Scientist: The target is an acyltransferase from Solirubrobacterales: MDLRRRIVARRFRSSIERHVRPAAFGAYGSGTVVHPPLHAPRREDVQVGDSTYVLSGAQLLTGGSGGGSTGRITVGSGTYLGRDLTIVAHELVEIGDDVMGSDRLYLADTELIPGPDGPVPSTPRPVRIGAGVFLGTGAMVLPGVTVGARSLVAAGAVVDRDVPPNAVVAGNPARVVRRFDPGAGGWVQPARD

The starting minibinder is: NEAEREWRNMMRQFRAMFRELDEVVKRGEVDPDDLFEMYDELQRLKRKIAELYFEIEREERRR

Folding the sequences together gives this model.
């Protein structure tokens, strides 16, 4: 390897180093790139694996869950998340490996509910996105939902219940429109839901 | 900057294919085998982009 190749390689990294500083995160894997701007006031509560890309405009919010503890956001390795991602984790929002998320995703383990002195956060219920999941543009995943591995969530879907693995879901609220059935050896349309 | 252009070109290709898959899934009228073939191609491209990054990083570390 000659010196010119090393100089070119260094300049390539410099041109993509328009990303946030890793040291503030709880974990920040090798080859991971998080693009600015990023709003994450408690970056120590965020862990990101290796080779993961998070495009600009992300908001990663880990408020207290009550009782003094803060929430956690974990993102696996090999994951791609588009622009203007919003994650609200008062307890846990977990995104697995090899997830492909488009723009304007919303994942939250809590919501505002009526309280005696105005709106308050609900008791958080963890959100889990399985490995290899596809999340289409503007998809929303609501508190307590687990999206099974390798499932595809269509753009604009509002996922208010668990999604089995190897399924395609769409709509608001999202419903399974296709699923892989190993017993049938192929893809089937689900029974009416 | 040739390496930078290559990385940007691969990212552009990835995002274009990603948008295409997004539209196809949204319509819901495509054979699931075709959906997952597109999905698998996207995963392969994503892995190639990561490999390019690590190759450049390794070259920077060698003497």
């Amino acid at each position: 390897m000659d010196l010119r190749r090393r100089i070119v390689a260094r300049r390539f990294r410099s041109s993509i180093e328009r990303h946030v500083r890793p040291a503030a995160f709880g974990a920040y894997g090798s080859g991971t790139v998080v693009h600015p701007p990023l709003h994450a006031p408690r970056r120590e509560d965020v862990q990101v694996g290796d080779s993961t890309y998070v495009l600009s405009g992300a908001q990663l919010l880990t408020g207290g869950s009550g009782g003094g503890s803060t929430g956690r956001i974990t993102v696996g390795s090999g994951t791609y998340l588009g622009r203007d991602l919003t994650i609200v984790a008062h307890e846990l929002v977990e995104i697995g490996d090899d997830v492909m998320g488009s723009d304007r995703l919303y994942l939250a383990d809590t919501e505002l509910i009526p309280g005696p002195d105005g709106p308050v956060p609900s008791t958080p219920r963890p959100v889990r996105i399985g490995a290899g999941v596809f999340l289409g543009t503007g998809a929303m995943v609501l508190p307590g939902v687990t999206v099974g591995a390798r499932s595809l969530v269509a753009a604009g879907a509002v996922v208010d219940r668990d999604v089995p693995p190897n399924a395609v879901v769409a709509g608001n609220p999202a419903r399974v429109v296709r699923r892989f059935d190993p017993g049938a050896g192929g893809w089937v349309q689900p029974a009416r839901d | 900057n040739e390496a930078e252009r290559e990385w940007r070109n691969m990212m552009r290709q990835f995002r274009a294919m990603f948008r295409e898959l997004d539209e196809v899934v949204k319509r819901g009228e495509v054979d699931p085998d075709d959906l997952f073939e597109m999905y698998d191609e996207l995963q392969r491209l994503k892995r190639k982009i990561a490999e390019l990054y690590f190759e450049i990083e390794r070259e920077e570390r060698r003497r």

Colleague: Nothing here is measured; every structure is computed, and every outcome reflects how a prediction model rates the interface.

Scientist: What does Glu60Asp do? The binder's Glu60, on helix 2, touches target Ala9 and forms a salt bridge with Arg13.

Colleague: Predicted binding is about the same, so the starting design remains the template. The shorter aspartate loses Ala9 but keeps the salt bridge, which may be enough.

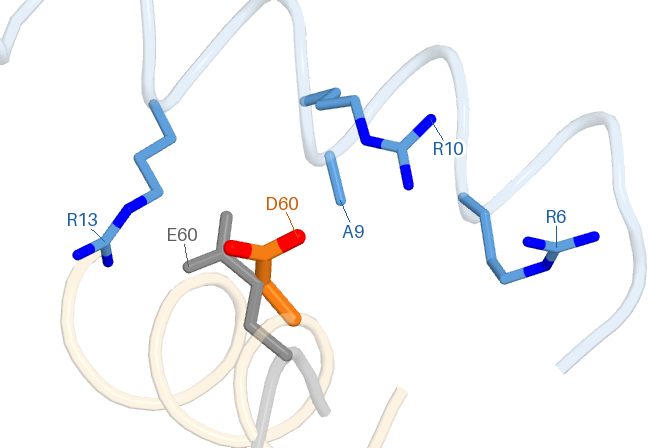
Glu60Asp near target Ala9 and Arg13, with the old side chain gray, the new one orange and target residues blue. Dashes in these pictures mark polar contacts in a single prediction; the text goes by what most predictions agree on, which may be fewer bonds.

Scientist: And Trp7Met/Lys46Thr/Glu60Tyr? Besides Glu60, this replaces Trp7, which lies against target Phe12, Ile16 and Tyr53, and Lys46, which touches target Met100, hydrogen-bonds to the Gly78 backbone and pairs with Asp98.

Colleague: This mutant scores below the template. It cannot be placed reliably on the target, and the substitutions' effects cannot be separated.

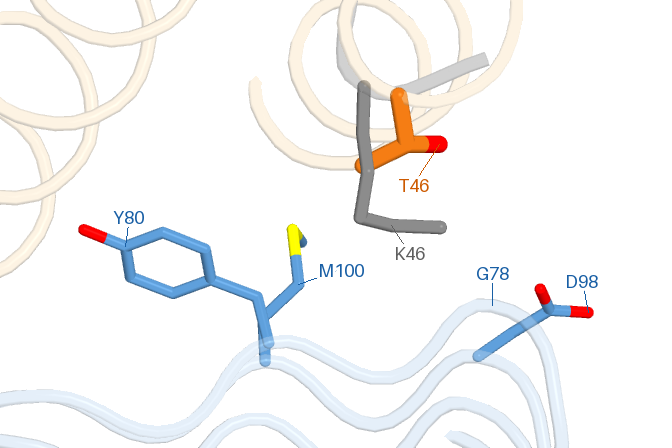
Lys46Thr, overlaid on the template's pose, near target Gly78, Asp98 and Met100.

Scientist: What about Ile49Val, where the isoleucine only grazes target Tyr53?

Colleague: Computed binding holds steady, and the template stays. Valine grazes the same ring, suggesting the missing methyl group contributes little.

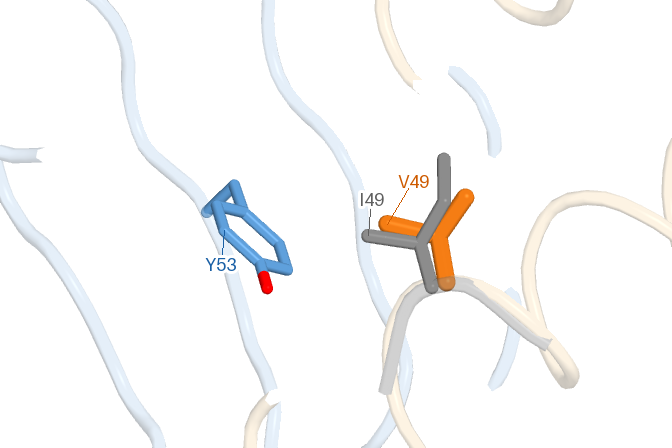
Ile49Val beside target Tyr53.

Scientist: Suppose Lys46Leu alone replaces the lysine that meets target Gly78, Asp98 and Met100?

Colleague: Predicted binding is weaker, with no dependable pose. Leucine can make neither the salt bridge nor the side-chain hydrogen bond, and presumably offers too little in exchange.

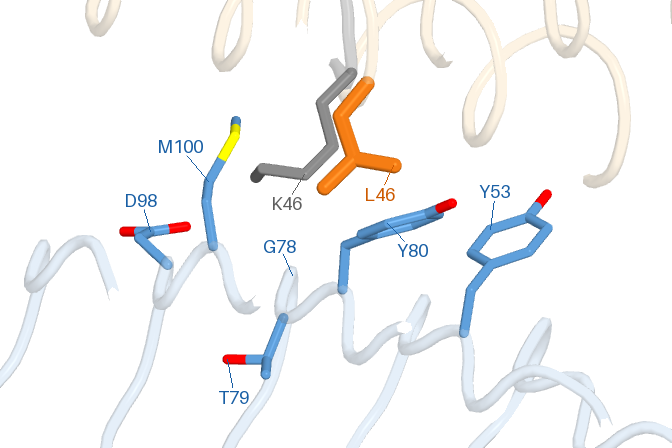
Lys46Leu among target Gly78, Tyr80, Asp98 and Met100.

Scientist: How does Glu4Val/Tyr39Asp/Arg62Gln fare? Glu4 contacts target Phe12 and Ser15, while Arg62 has no regular partner. Tyr39 rests against target Met100 and Phe134 and hydrogen-bonds to the Gly132 backbone.

Colleague: The modelled interface deteriorates, and its geometry is uncertain. A short acid facing nonpolar side chains makes Tyr39Asp a plausible cause, though it is not isolated.

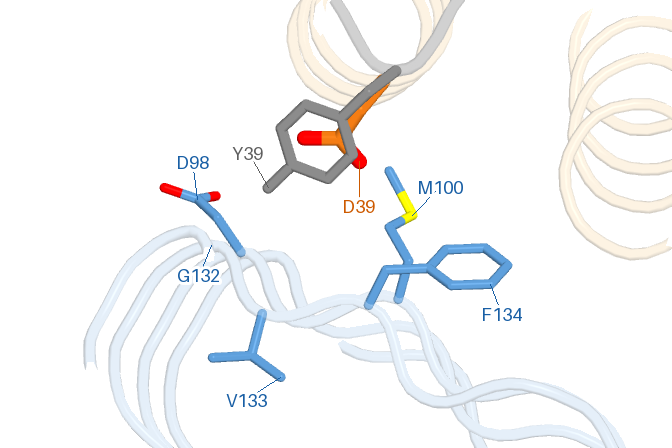
Tyr39Asp near target Met100, Gly132 and Phe134.

Scientist: The binder's own Tyr53, on helix 2, touches target Ile16 and Gly31. What happens with Tyr53Arg?

Colleague: Computed binding goes up, and this becomes the template. Arginine hydrogen-bonds to the target's Gly31 backbone, and binder Asp40 gains a salt bridge with target Arg150. These polar gains may outweigh the lost packing, including that of binder Phe54 against target Ser30 and Gly31.

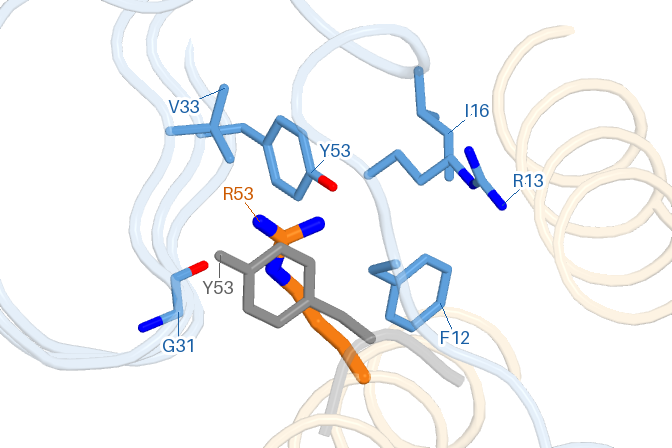
Binder Tyr53Arg near target Ile16, Gly31 and Val33.

Scientist: What of Phe36Leu/Tyr39Leu/Glu59Tyr? Phe36 sits against target Leu152 and Trp187, Tyr39 against target Met100, Gly132 and Phe134, and Glu59 makes no lasting contact.

Colleague: It scores below the template, without a trustworthy pose. Leucines may fill this surface less well than aromatic rings, but any of the substitutions could be responsible.

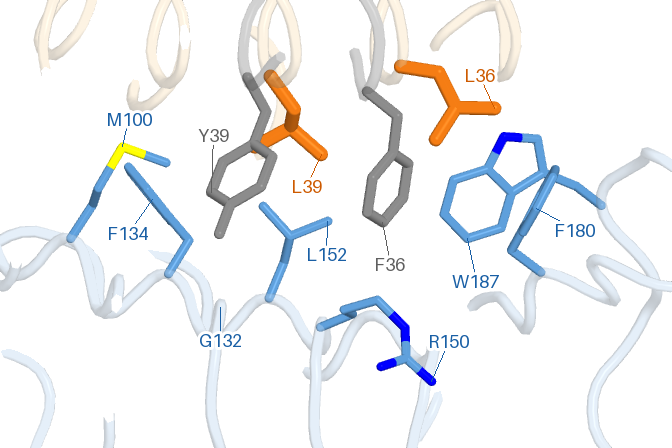
Phe36Leu and Tyr39Leu near target Met100, Phe134, Leu152 and Trp187.

Scientist: And Glu6Leu/Leu21Phe/Tyr39Glu? Glu6 has no stable partner, while Leu21 on helix 1 shares target Phe134 with Tyr39.

Colleague: Predicted binding is far weaker, and the binder's placement is unresolved. Burying a charge at 39 or crowding position 21 could each contribute.

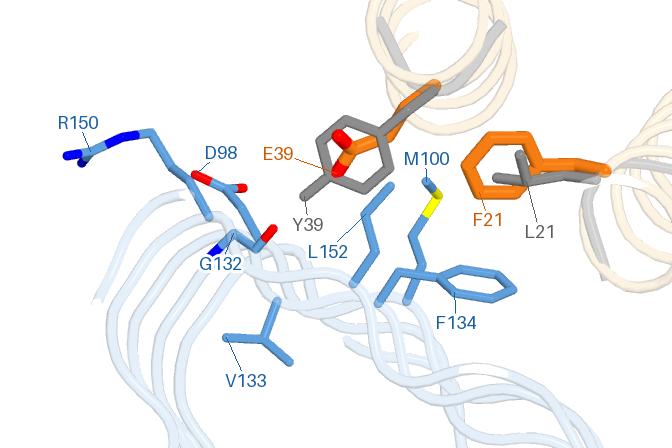
Leu21Phe and Tyr39Glu near target Met100, Gly132 and Phe134.

Scientist: Does Glu60Tyr matter by itself? In this template, Glu60 no longer contacts the target consistently.

Colleague: Computed binding goes down. No reliable pose emerges, and the contacts do not explain the loss.

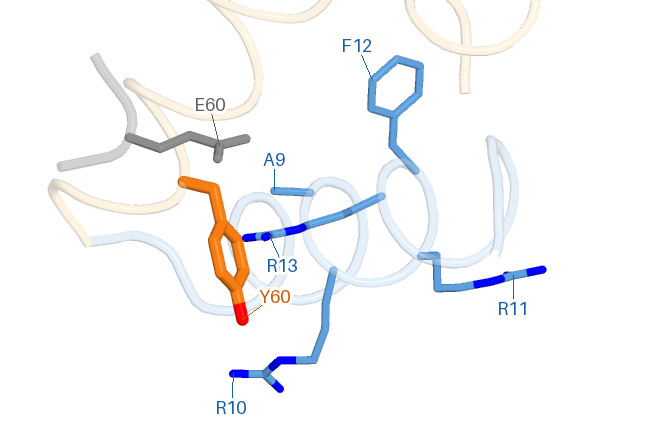
Glu60Tyr near target Ala9, Phe12 and Arg13.

Scientist: What does Lys46Phe do? The lysine still bonds to target Asp98 and the Gly78 backbone, and touches Met100.

Colleague: The mutant scores far above the template and replaces it. Phenylalanine nestles among target Tyr53, Gly78, Thr79, Tyr80 and Met100. Binder Tyr39 also reaches target Leu152 and the Val133 backbone, although the Asp40 salt bridge disappears. Since leucine scores below lysine in the earlier template, this patch seems to reward a broad aromatic ring more than hydrophobicity alone.

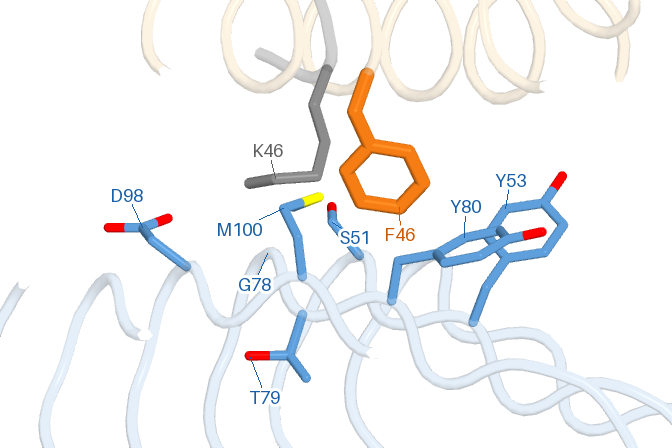
Lys46Phe among target Tyr53, Gly78, Thr79, Tyr80 and Met100.

Scientist: A helical turn away, Gln43 touches target Met100 and hydrogen-bonds to the Asp98 backbone. What about Gln43Ser?

Colleague: The modelled interface deteriorates sharply. Serine loses that bond and scarcely reaches Met100, probably leaving a gap. Binder Tyr39 picks up the Asp98 backbone, but binder Glu4 and Trp7 lose target Ile16.

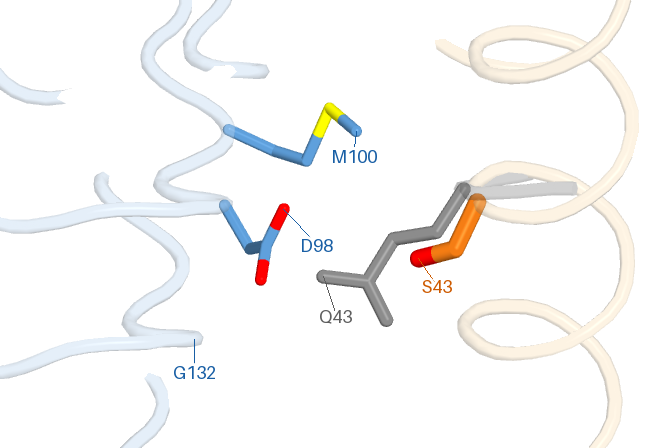
Gln43Ser near target Asp98, Met100 and Gly132.

Scientist: And Glu4Asp, early in helix 1, where glutamate now leans on target Ile16?

Colleague: Predicted binding is essentially unchanged, so Glu4 stays. Aspartate merely brushes target Phe12. Contacts with target Ile16 and Glu17 drop away while binder Asp40 regains target Arg150, perhaps an even trade.

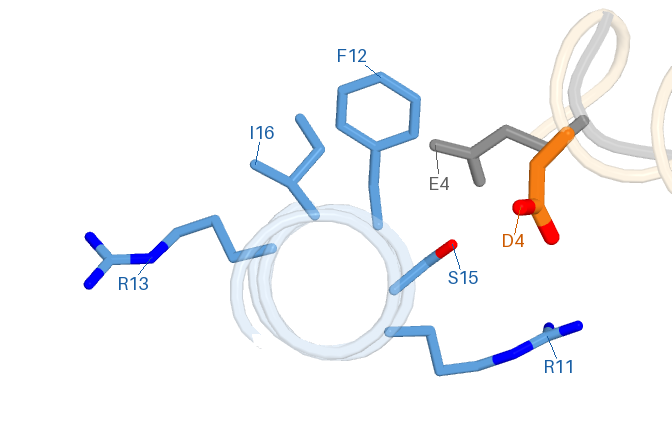
Glu4Asp near target Phe12, Ser15 and Ile16.

Scientist: What if Gln43Ala replaces the glutamine that contacts target Asp98 and Met100?

Colleague: Computed binding goes down steeply. Like serine, alanine gives up the backbone bond and hardly meets Met100. Polar or not, a small side chain appears insufficient here.

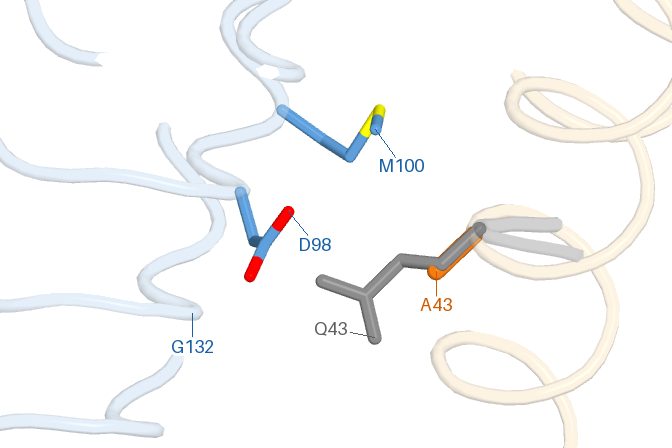
Gln43Ala beside target Asp98 and Met100.

Scientist: How about Trp7Tyr/Arg15Glu/Gln43Ile? Trp7 now lies against target Ile16 and Glu17, Arg15 is near the similarly charged target Arg83, and Gln43 still meets target Asp98 and Met100.

Colleague: The modelled interface improves, and all three substitutions enter the template. Tyr7 keeps the packing and hydrogen-bonds to target Glu17 and Tyr53, while binder Arg8 engages target Ile16 and Glu17. Glu15 only skims target Tyr80 but probably relieves repulsion. Ile43 holds Met100 without the backbone bond, hinting that bulk is what serine and alanine lack. No single substitution can take the credit.

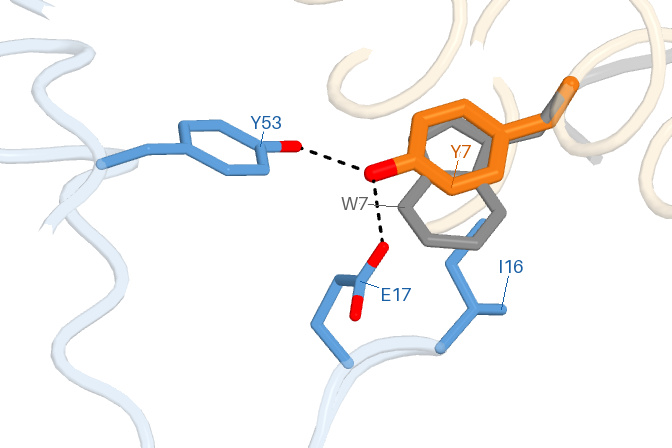
Trp7Tyr near target Ile16, Glu17 and Tyr53.

Scientist: What comes of Phe14Asp/Phe46Ile/Glu60Leu? Both phenylalanines touch target Tyr80 and Met100, from different helices, while Glu60 has no steady partner.

Colleague: This mutant scores far below the template and has no convincing pose. Stripping both rings from that patch while adding a charge is the likely reason, though the individual costs are unknown.

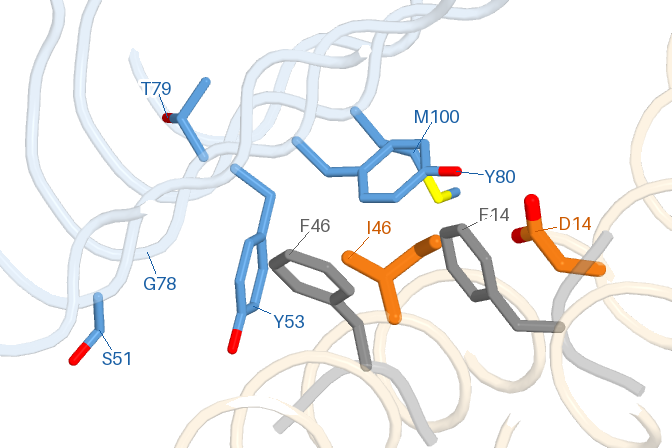
Phe14Asp and Phe46Ile near target Tyr53, Tyr80 and Met100.

Scientist: And Asp22Tyr? Asp22, on helix 1, touches target Phe134 and hydrogen-bonds to the backbone and side chain of Thr137.

Colleague: Predicted binding is much weaker. Tyrosine rests against target Thr137 and Ala155 without those bonds, and binder Val25 and Leu42 lose target Leu152 and Met100, respectively. The site seems to suit a compact hydrogen-bond acceptor.

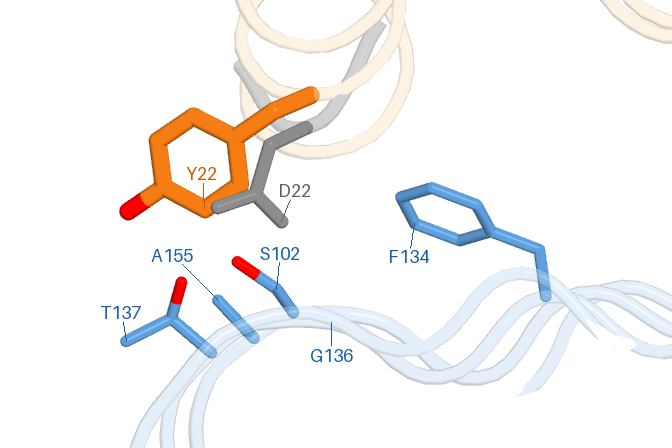
Asp22Tyr near target Phe134, Thr137 and Ala155.

Scientist: Which design comes out best overall?

Colleague: The one carrying Trp7Tyr/Arg15Glu/Gln43Ile/Lys46Phe/Tyr53Arg, which scores far above the start and has a confidently modelled interface: NEAEREYRNMMRQFEAMFRELDEVVKRGEVDPDDLFEMYDELIRLFRKIAELRFEIEREERRR

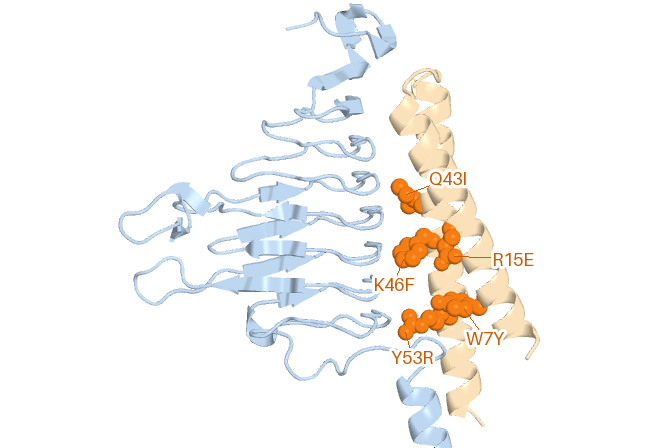
The final complex, with the target pale blue, the binder pale orange and side chains that differ from the start as orange spheres.

Scientist: So what does this target want from a binder?

Colleague: The predictions favor aromatic cover over target Tyr53, Tyr80, Met100, Phe134 and Leu152. Binder Phe46 has the clearest support. Phe14, Phe36 and Tyr39 look important but change only in combinations, and Phe18 is implicated by its contacts alone. Position 43 appears to need enough bulk to reach target Met100.

Around that core, they favor well-placed polar groups: Asp22 for target Thr137, Arg53 for the target's Gly31 backbone and, less certainly, Tyr7 for target Glu17 and an acid at 15 in place of the arginine near target Arg83.

They disfavor small residues at 43, leucine at 46, tyrosine at 22 or 60, and probably acids in place of the core rings. Conservative shortening at 4, 49 or 60 makes little computed difference.